The starting design is a nanobody (VHH) that lies against the helices and adjoining strands of its target, an Alba-like domain protein of the DNA/RNA-binding family, from grasses (Poaceae). All structures and binding outcomes here are computed, and none has been measured in an experiment.

Target: MEEVTEGVNNLAITEPHKKNRIQVSNTKKPLFFYVNLAKRYMQQHEEVELSALGMAIATVVTVAEILKNNGLAVEKKIMTSTVDVKDDSRSRPIQKAKIEIVLGKTEKFDELMAAADEEREAAKAAEEQS

Starting nanobody: QVQLVESGGRLVQTGGSLRLSCAASGDVSRIHVSGWFRQAPGKEREFVAAIVIKYGSTYYADSVAGRFTISRDNAKNTVALQMNSLKPEDTAIYYCAAFVLNPRGNLEVYWGQGTQVTVSS

This is the structural model for those sequences.
Amino acid sequence: MEEVTEGVNNLAITEPHKKNRIQVSNTKKPLFFYVNLAKRYMQQHEEVELSALGMAIATVVTVAEILKNNGLAVEKKIMTSTVDVKDDSRSRPIQKAKIEIVLGKTEKFDELMAAADEEREAAKAAEEQS
Amino acid sequence: QVQLVESGGRLVQTGGSLRLSCAASGDVSRIHVSGWFRQAPGKEREFVAAIVIKYGSTYYADSVAGRFTISRDNAKNTVALQMNSLKPEDTAIYYCAAFVLNPRGNLEVYWGQGTQVTVSS
């Protein structure tokens, strides 16, 4: 089995990137960045895949919970694994736990997103009438 | 700062049950997620279970789902892991983790020292 790493960075020519996947690993981005990104991906793709390594698992489960408690998402799948990560400051690779959570839209997702859009348009229209 | 102290690890027989406890002290009101990770001999630390404090929702690794239950005790700022139907492959050092939201909106982790669980045939 050949690795397909050669040439990928140069041309991004053929790598099927998952447009609905959010990868979280020791990022400095705030929690709401991921919440909003997940909403956008569900709107565009029906599902969002959240993945995290090590301590970033807490971020991913928190994002998933926010979306579920807001009525926007249901949990489709949870998968765990262990992956090796190379660390130049160590003589041995570090292994980290990985979690993947797949969230799908609820039946109310489109309704809730449309209602929010209507509120924005109504407020904009009222502002223009003043 | 958050300090975590685990307890309850010991030797048990296959099919047995065991309850681990993790007491948190310090800035405990800032804990958003509590969880358990484990490290088996010759393996890396792996996710076991998590509880989101605000919502009470729980998450489990597939390998322990249906057998392990994470819970919290509001009165004592403790988190517990009830482990039923134990198997030899559950043998590991179990670590409590607390994830605290920092001012920048990121979760940072605090670990306990670990407690040994050994499941014999």

Numbering runs sequentially along each chain and follows no antibody scheme. The binder's CDR2 gathers around the target's E65, with V52, Y55, S57 and Y59 all touching it. The binder's F99, L107 and V109, in CDR3, cover a mostly nonpolar helical patch formed by the target's M55, A58 and T59, while its G105 pairs backbone to backbone with the target's L31. Each round makes one swap in the template, the best design so far.

Swap in Y55->F and the binder is predicted to bind much like the template. This CDR2 ring rests against the target's E65 and N69 with or without its hydroxyl, so that group appears to add little in the starting pose.

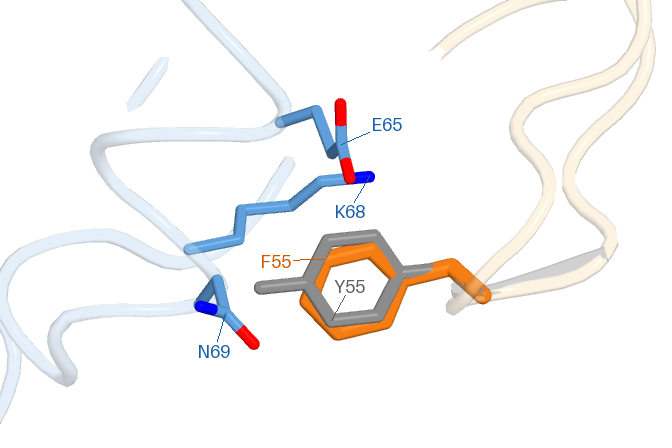
Y55->F beside the target's E65, K68 and N69, with the old binder laid onto the new pose, the old side chain gray, the new one orange and target residues blue. The close-ups each come from a single predicted structure, whose polar contacts are dashed; only those that persist from model to model count as bonds in the text.

G105->S is likely a setback. Glycine's backbone hydrogen bond with the target's L31 disappears, and serine only grazes the target's P30, L31 and F32. The probable cost is that lost bond, which ties CDR3 to the target.

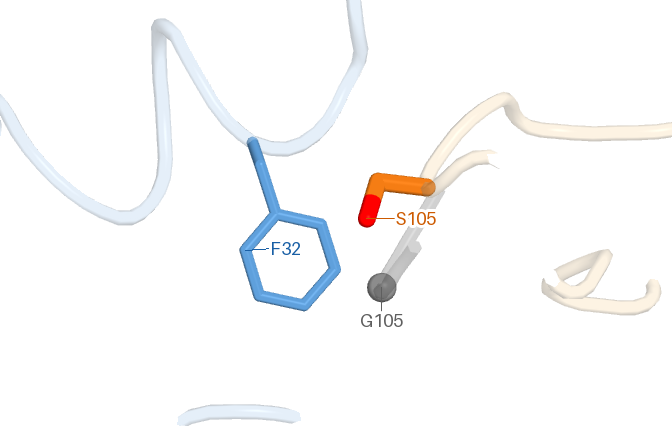
G105->S near the target's F32, with the old binder laid onto the new pose.

As for V52->T, the binder is predicted to bind far better. Valine in this CDR2 position simply leans on the target's E65. Threonine has nearly the same shape but trades a methyl for a hydroxyl, and it hydrogen-bonds to E65 while also touching the target's V61. Nearby, the binder's S57 gains a hydrogen bond to the target's K68. The likely lesson is that a carboxylate covered by a binder needs a polar partner, which threonine supplies without added bulk. This design becomes the template.

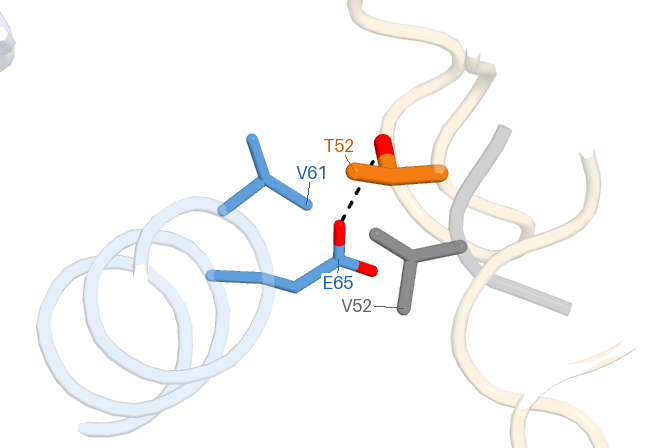
V52->T with the target's V61 and E65.

L107->W is predicted to be unfavorable for binding. Tryptophan keeps leucine's contacts with the target's A58 and T59, reaches its T62 and hydrogen-bonds to T59. The binder's E44 also gains a salt bridge with the target's R90. However, the binder's Y55 and S57 both lose hydrogen bonds to the target's K68, which suggests that fitting a large ring under CDR3 disturbs CDR2.

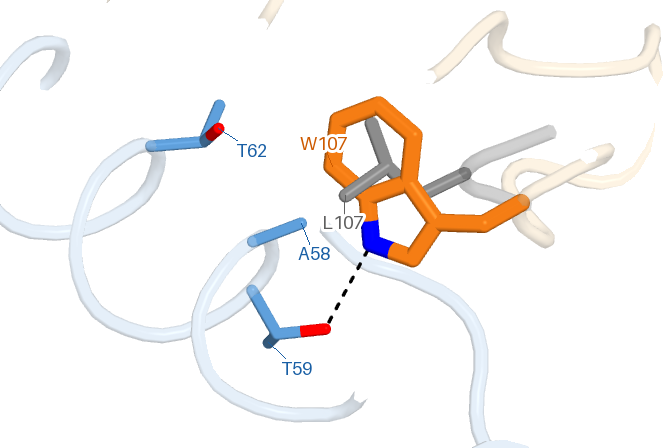
L107->W with the target's A58, T59 and T62.

Swap in Y59->Q and the model gives a far weaker binder. In the template, this CDR2 tyrosine lies across the target's V61, I78, I99 and I101, where helix meets sheet, and hydrogen-bonds to the target's E75. Glutamine preserves that bond but loses I99 and I101, and the binder's K54 and Y55 lose hydrogen bonds to the target's N69 and K68. The ring's broad nonpolar face seems to be what matters, perhaps also steadying the loop.

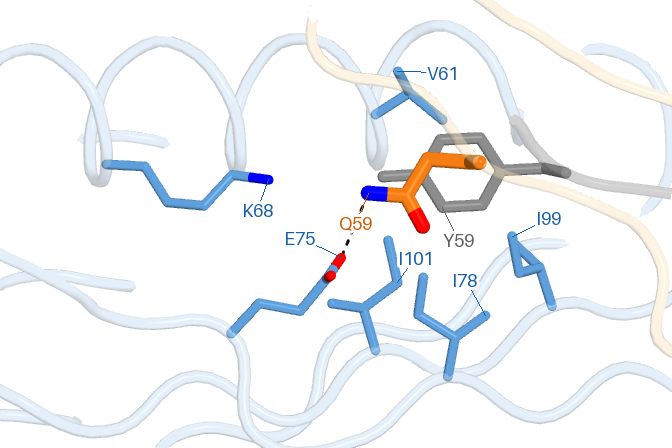
Y59->Q among the target's V61, K68, E75, I78, I99 and I101.

F99->Y is likely a wash. The CDR3 ring stays on the target's A58 but no longer rests on its M55, and the binder's Y55 loses its bond to the backbone of the target's K68. The site appears to tolerate an added hydroxyl without rewarding it.

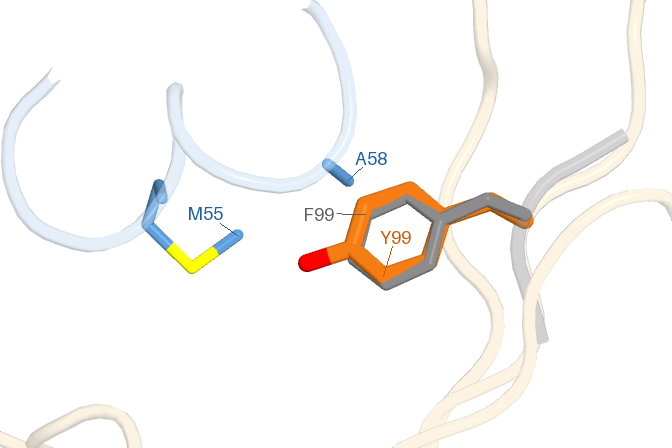
F99->Y with the target's M55 and A58.

As for V109->L, the binder is expected to bind worse. Valine sits against the target's M55, whereas leucine, though longer, hardly reaches it. Leucine may fit this part of CDR3 less comfortably, but the contacts alone do not establish a cause.

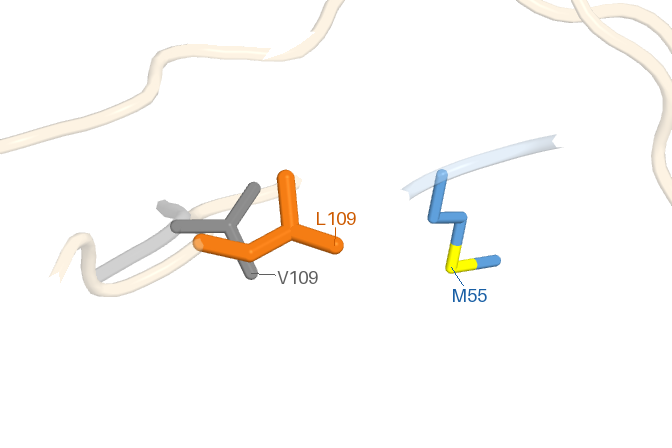
V109->L beside the target's M55.

T52->I is strongly unfavorable for predicted binding. Isoleucine still touches the target's E65 but cannot hydrogen-bond to it. The contact with the target's V61 goes too, as does the bond from the binder's S57 to the target's K68. This reverses what threonine brought, supporting the idea that its hydroxyl organizes this region.

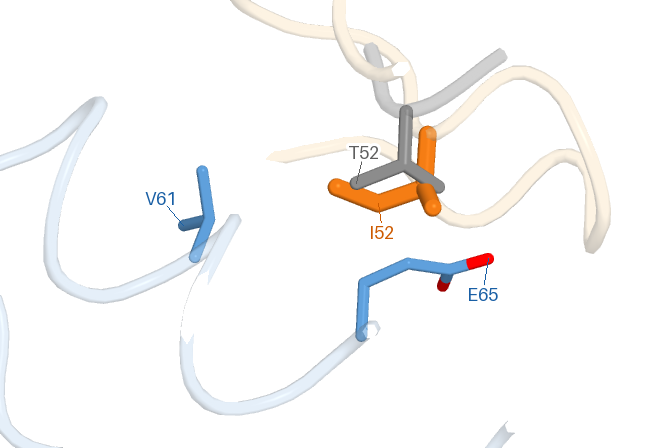
T52->I with the target's V61 and E65.

Swap in L107->T and the binder comes out weaker in the prediction. Threonine gives up the target's A58 and only brushes its T59, while the binder's K54 loses a hydrogen bond to the target's N69. With tryptophan apparently too large and threonine too short, leucine looks well matched to the space.

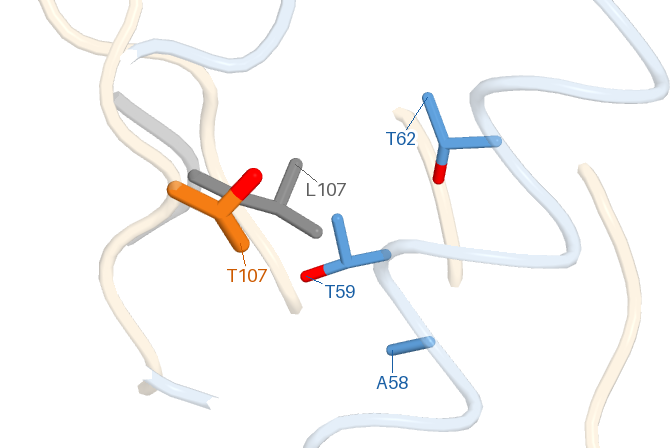
L107->T near the target's A58, T59 and T62.

V109->D is likely to make little difference. Aspartate makes no lasting contact with the target, although the binder's V33 picks up the target's T62. Valine's contact with the target's M55 thus seems dispensable, and weakening it cannot by itself explain the leucine result. The template keeps valine.

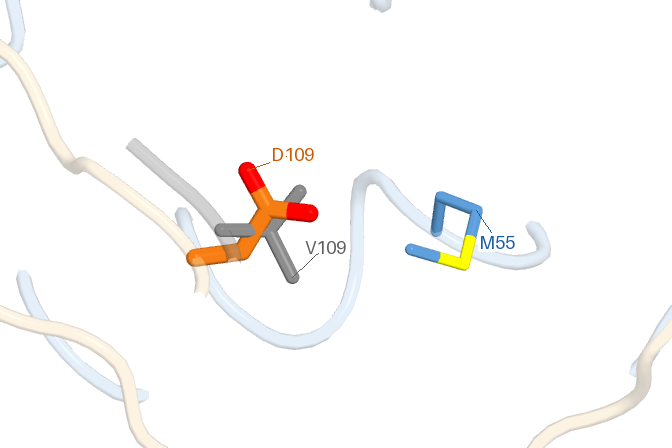
V109->D near the target's M55.

As for F99->D, predicted binding is far worse. The model can no longer place the binder reliably, so there are no new contacts to read. Plausibly, replacing a ring with a short, charged side chain uncovers the target's M55 and A58, neither of which can compensate a buried carboxylate.

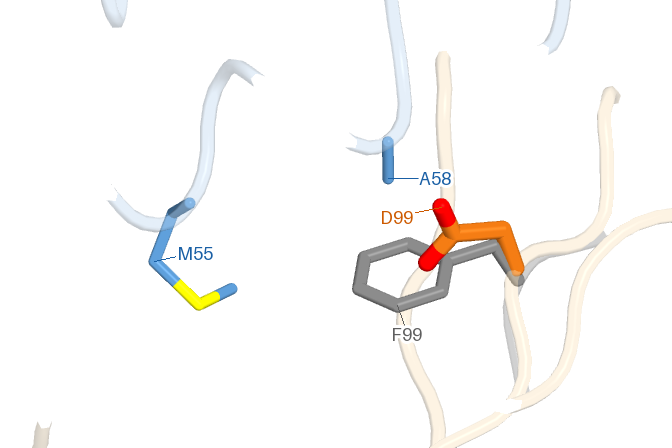
F99->D laid onto the earlier design's pose, with the target's M55 and A58.

G105->Y is predicted to be neutral for binding. Tyrosine retains the backbone hydrogen bond with the target's L31 and adds contact with its F32, to no clear benefit. Glycine stays in the template but is evidently not essential. The outcomes here follow the backbone bond, though why serine loses it and tyrosine keeps it is unexplained.

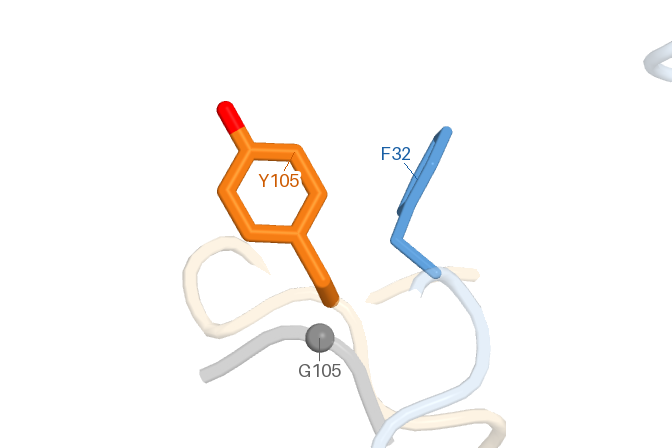
G105->Y beside the target's F32.

Swap in T52->K and the binder is computed to be far weaker. Lysine might seem a natural partner for the target's E65, yet no trustworthy pose emerges. Its long chain probably cannot fit where threonine tucks against the target's V61 and E65, and its charge may come too near the target's K68.

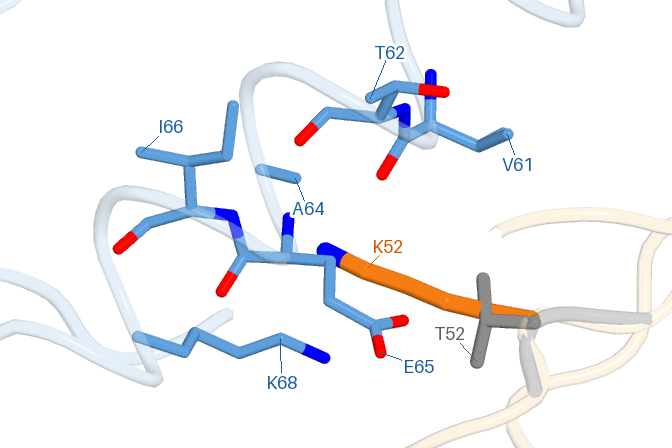
T52->K laid onto the earlier design's pose, with the target's V61, T62, A64, E65, I66 and K68.

Y55->G is likely an improvement. In the template, tyrosine lies against the target's E65, K68 and N69 and hydrogen-bonds to the backbones of the latter two. Glycine keeps only the bond from its own backbone to E65. Elsewhere, the binder's K54 loses its bond to the target's N69, and its E44 gains a salt bridge with the target's R90. That bridge also accompanied L107->W, so the contacts do not fully explain the gain. Glycine may let the CDR2 turn relax, since it can adopt backbone angles that strain other residues. This design becomes the template.

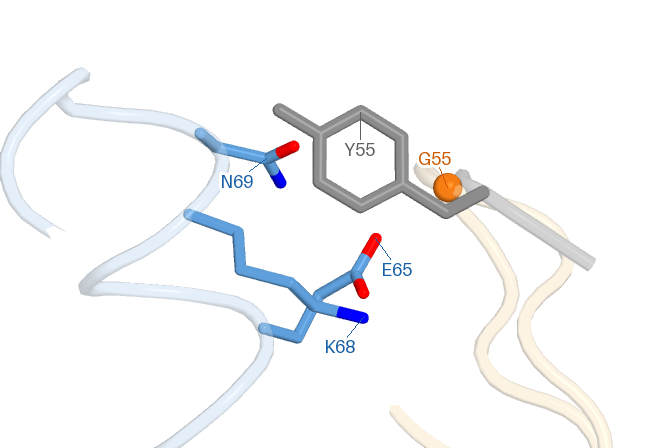
Y55->G with the target's E65, K68 and N69.

As for K54->R, the binder is expected to bind about as well as before. Lysine in this CDR2 position now only skims the target's E65 and N69. Arginine settles against N69 but forms no salt bridge, which fits a peripheral site where either long cation will do. Lysine stays.

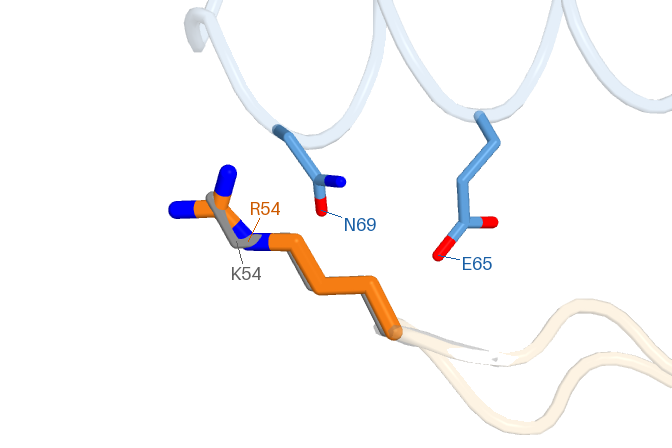
K54->R near the target's E65 and N69.

The best design carries V52->T and Y55->G. It is predicted to bind far better than the starting nanobody, with a confidently modelled interface.

Final nanobody: QVQLVESGGRLVQTGGSLRLSCAASGDVSRIHVSGWFRQAPGKEREFVAAITIKGGSTYYADSVAGRFTISRDNAKNTVALQMNSLKPEDTAIYYCAAFVLNPRGNLEVYWGQGTQVTVSS

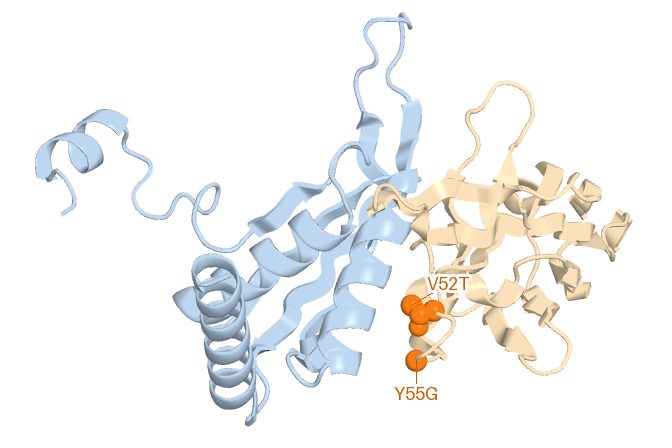
The whole final complex, with the target pale blue, the binder pale orange and the side chains that differ from the start shown as orange spheres.

Against this target, the predictions favor a compact CDR2 that meets the target's E65 with hydrogen bonds. Binder position 52 does best with threonine, small and bearing a hydroxyl, while position 55 does best with glycine, contributing through its backbone. Beside them, the binder's S57 bonds to the target's K68, and position 59 wants tyrosine's ring over the nonpolar patch around the target's V61, I78 and I101.

In CDR3, the predictions favor an aromatic ring at 99 and a medium-sized aliphatic side chain at 107, over the target's M55, A58 and T59, along with a residue at 105 that preserves the backbone bond to the target's L31. Positions 54 and 109 appear to carry less of the interface. Framework contacts complete the modelled surface, though no swap tests them: the binder's F37 and W111 on the target's M55, F47 on the target's I57 and A97, E44 with the target's R90, and D62 with the target's T82.

The predictions argue most strongly against a purely nonpolar or long, charged side chain at binder position 52, and against replacing the rings at 59 and 99 with smaller polar groups. They also disfavor serine at 105, tryptophan or threonine at 107, and leucine at 109.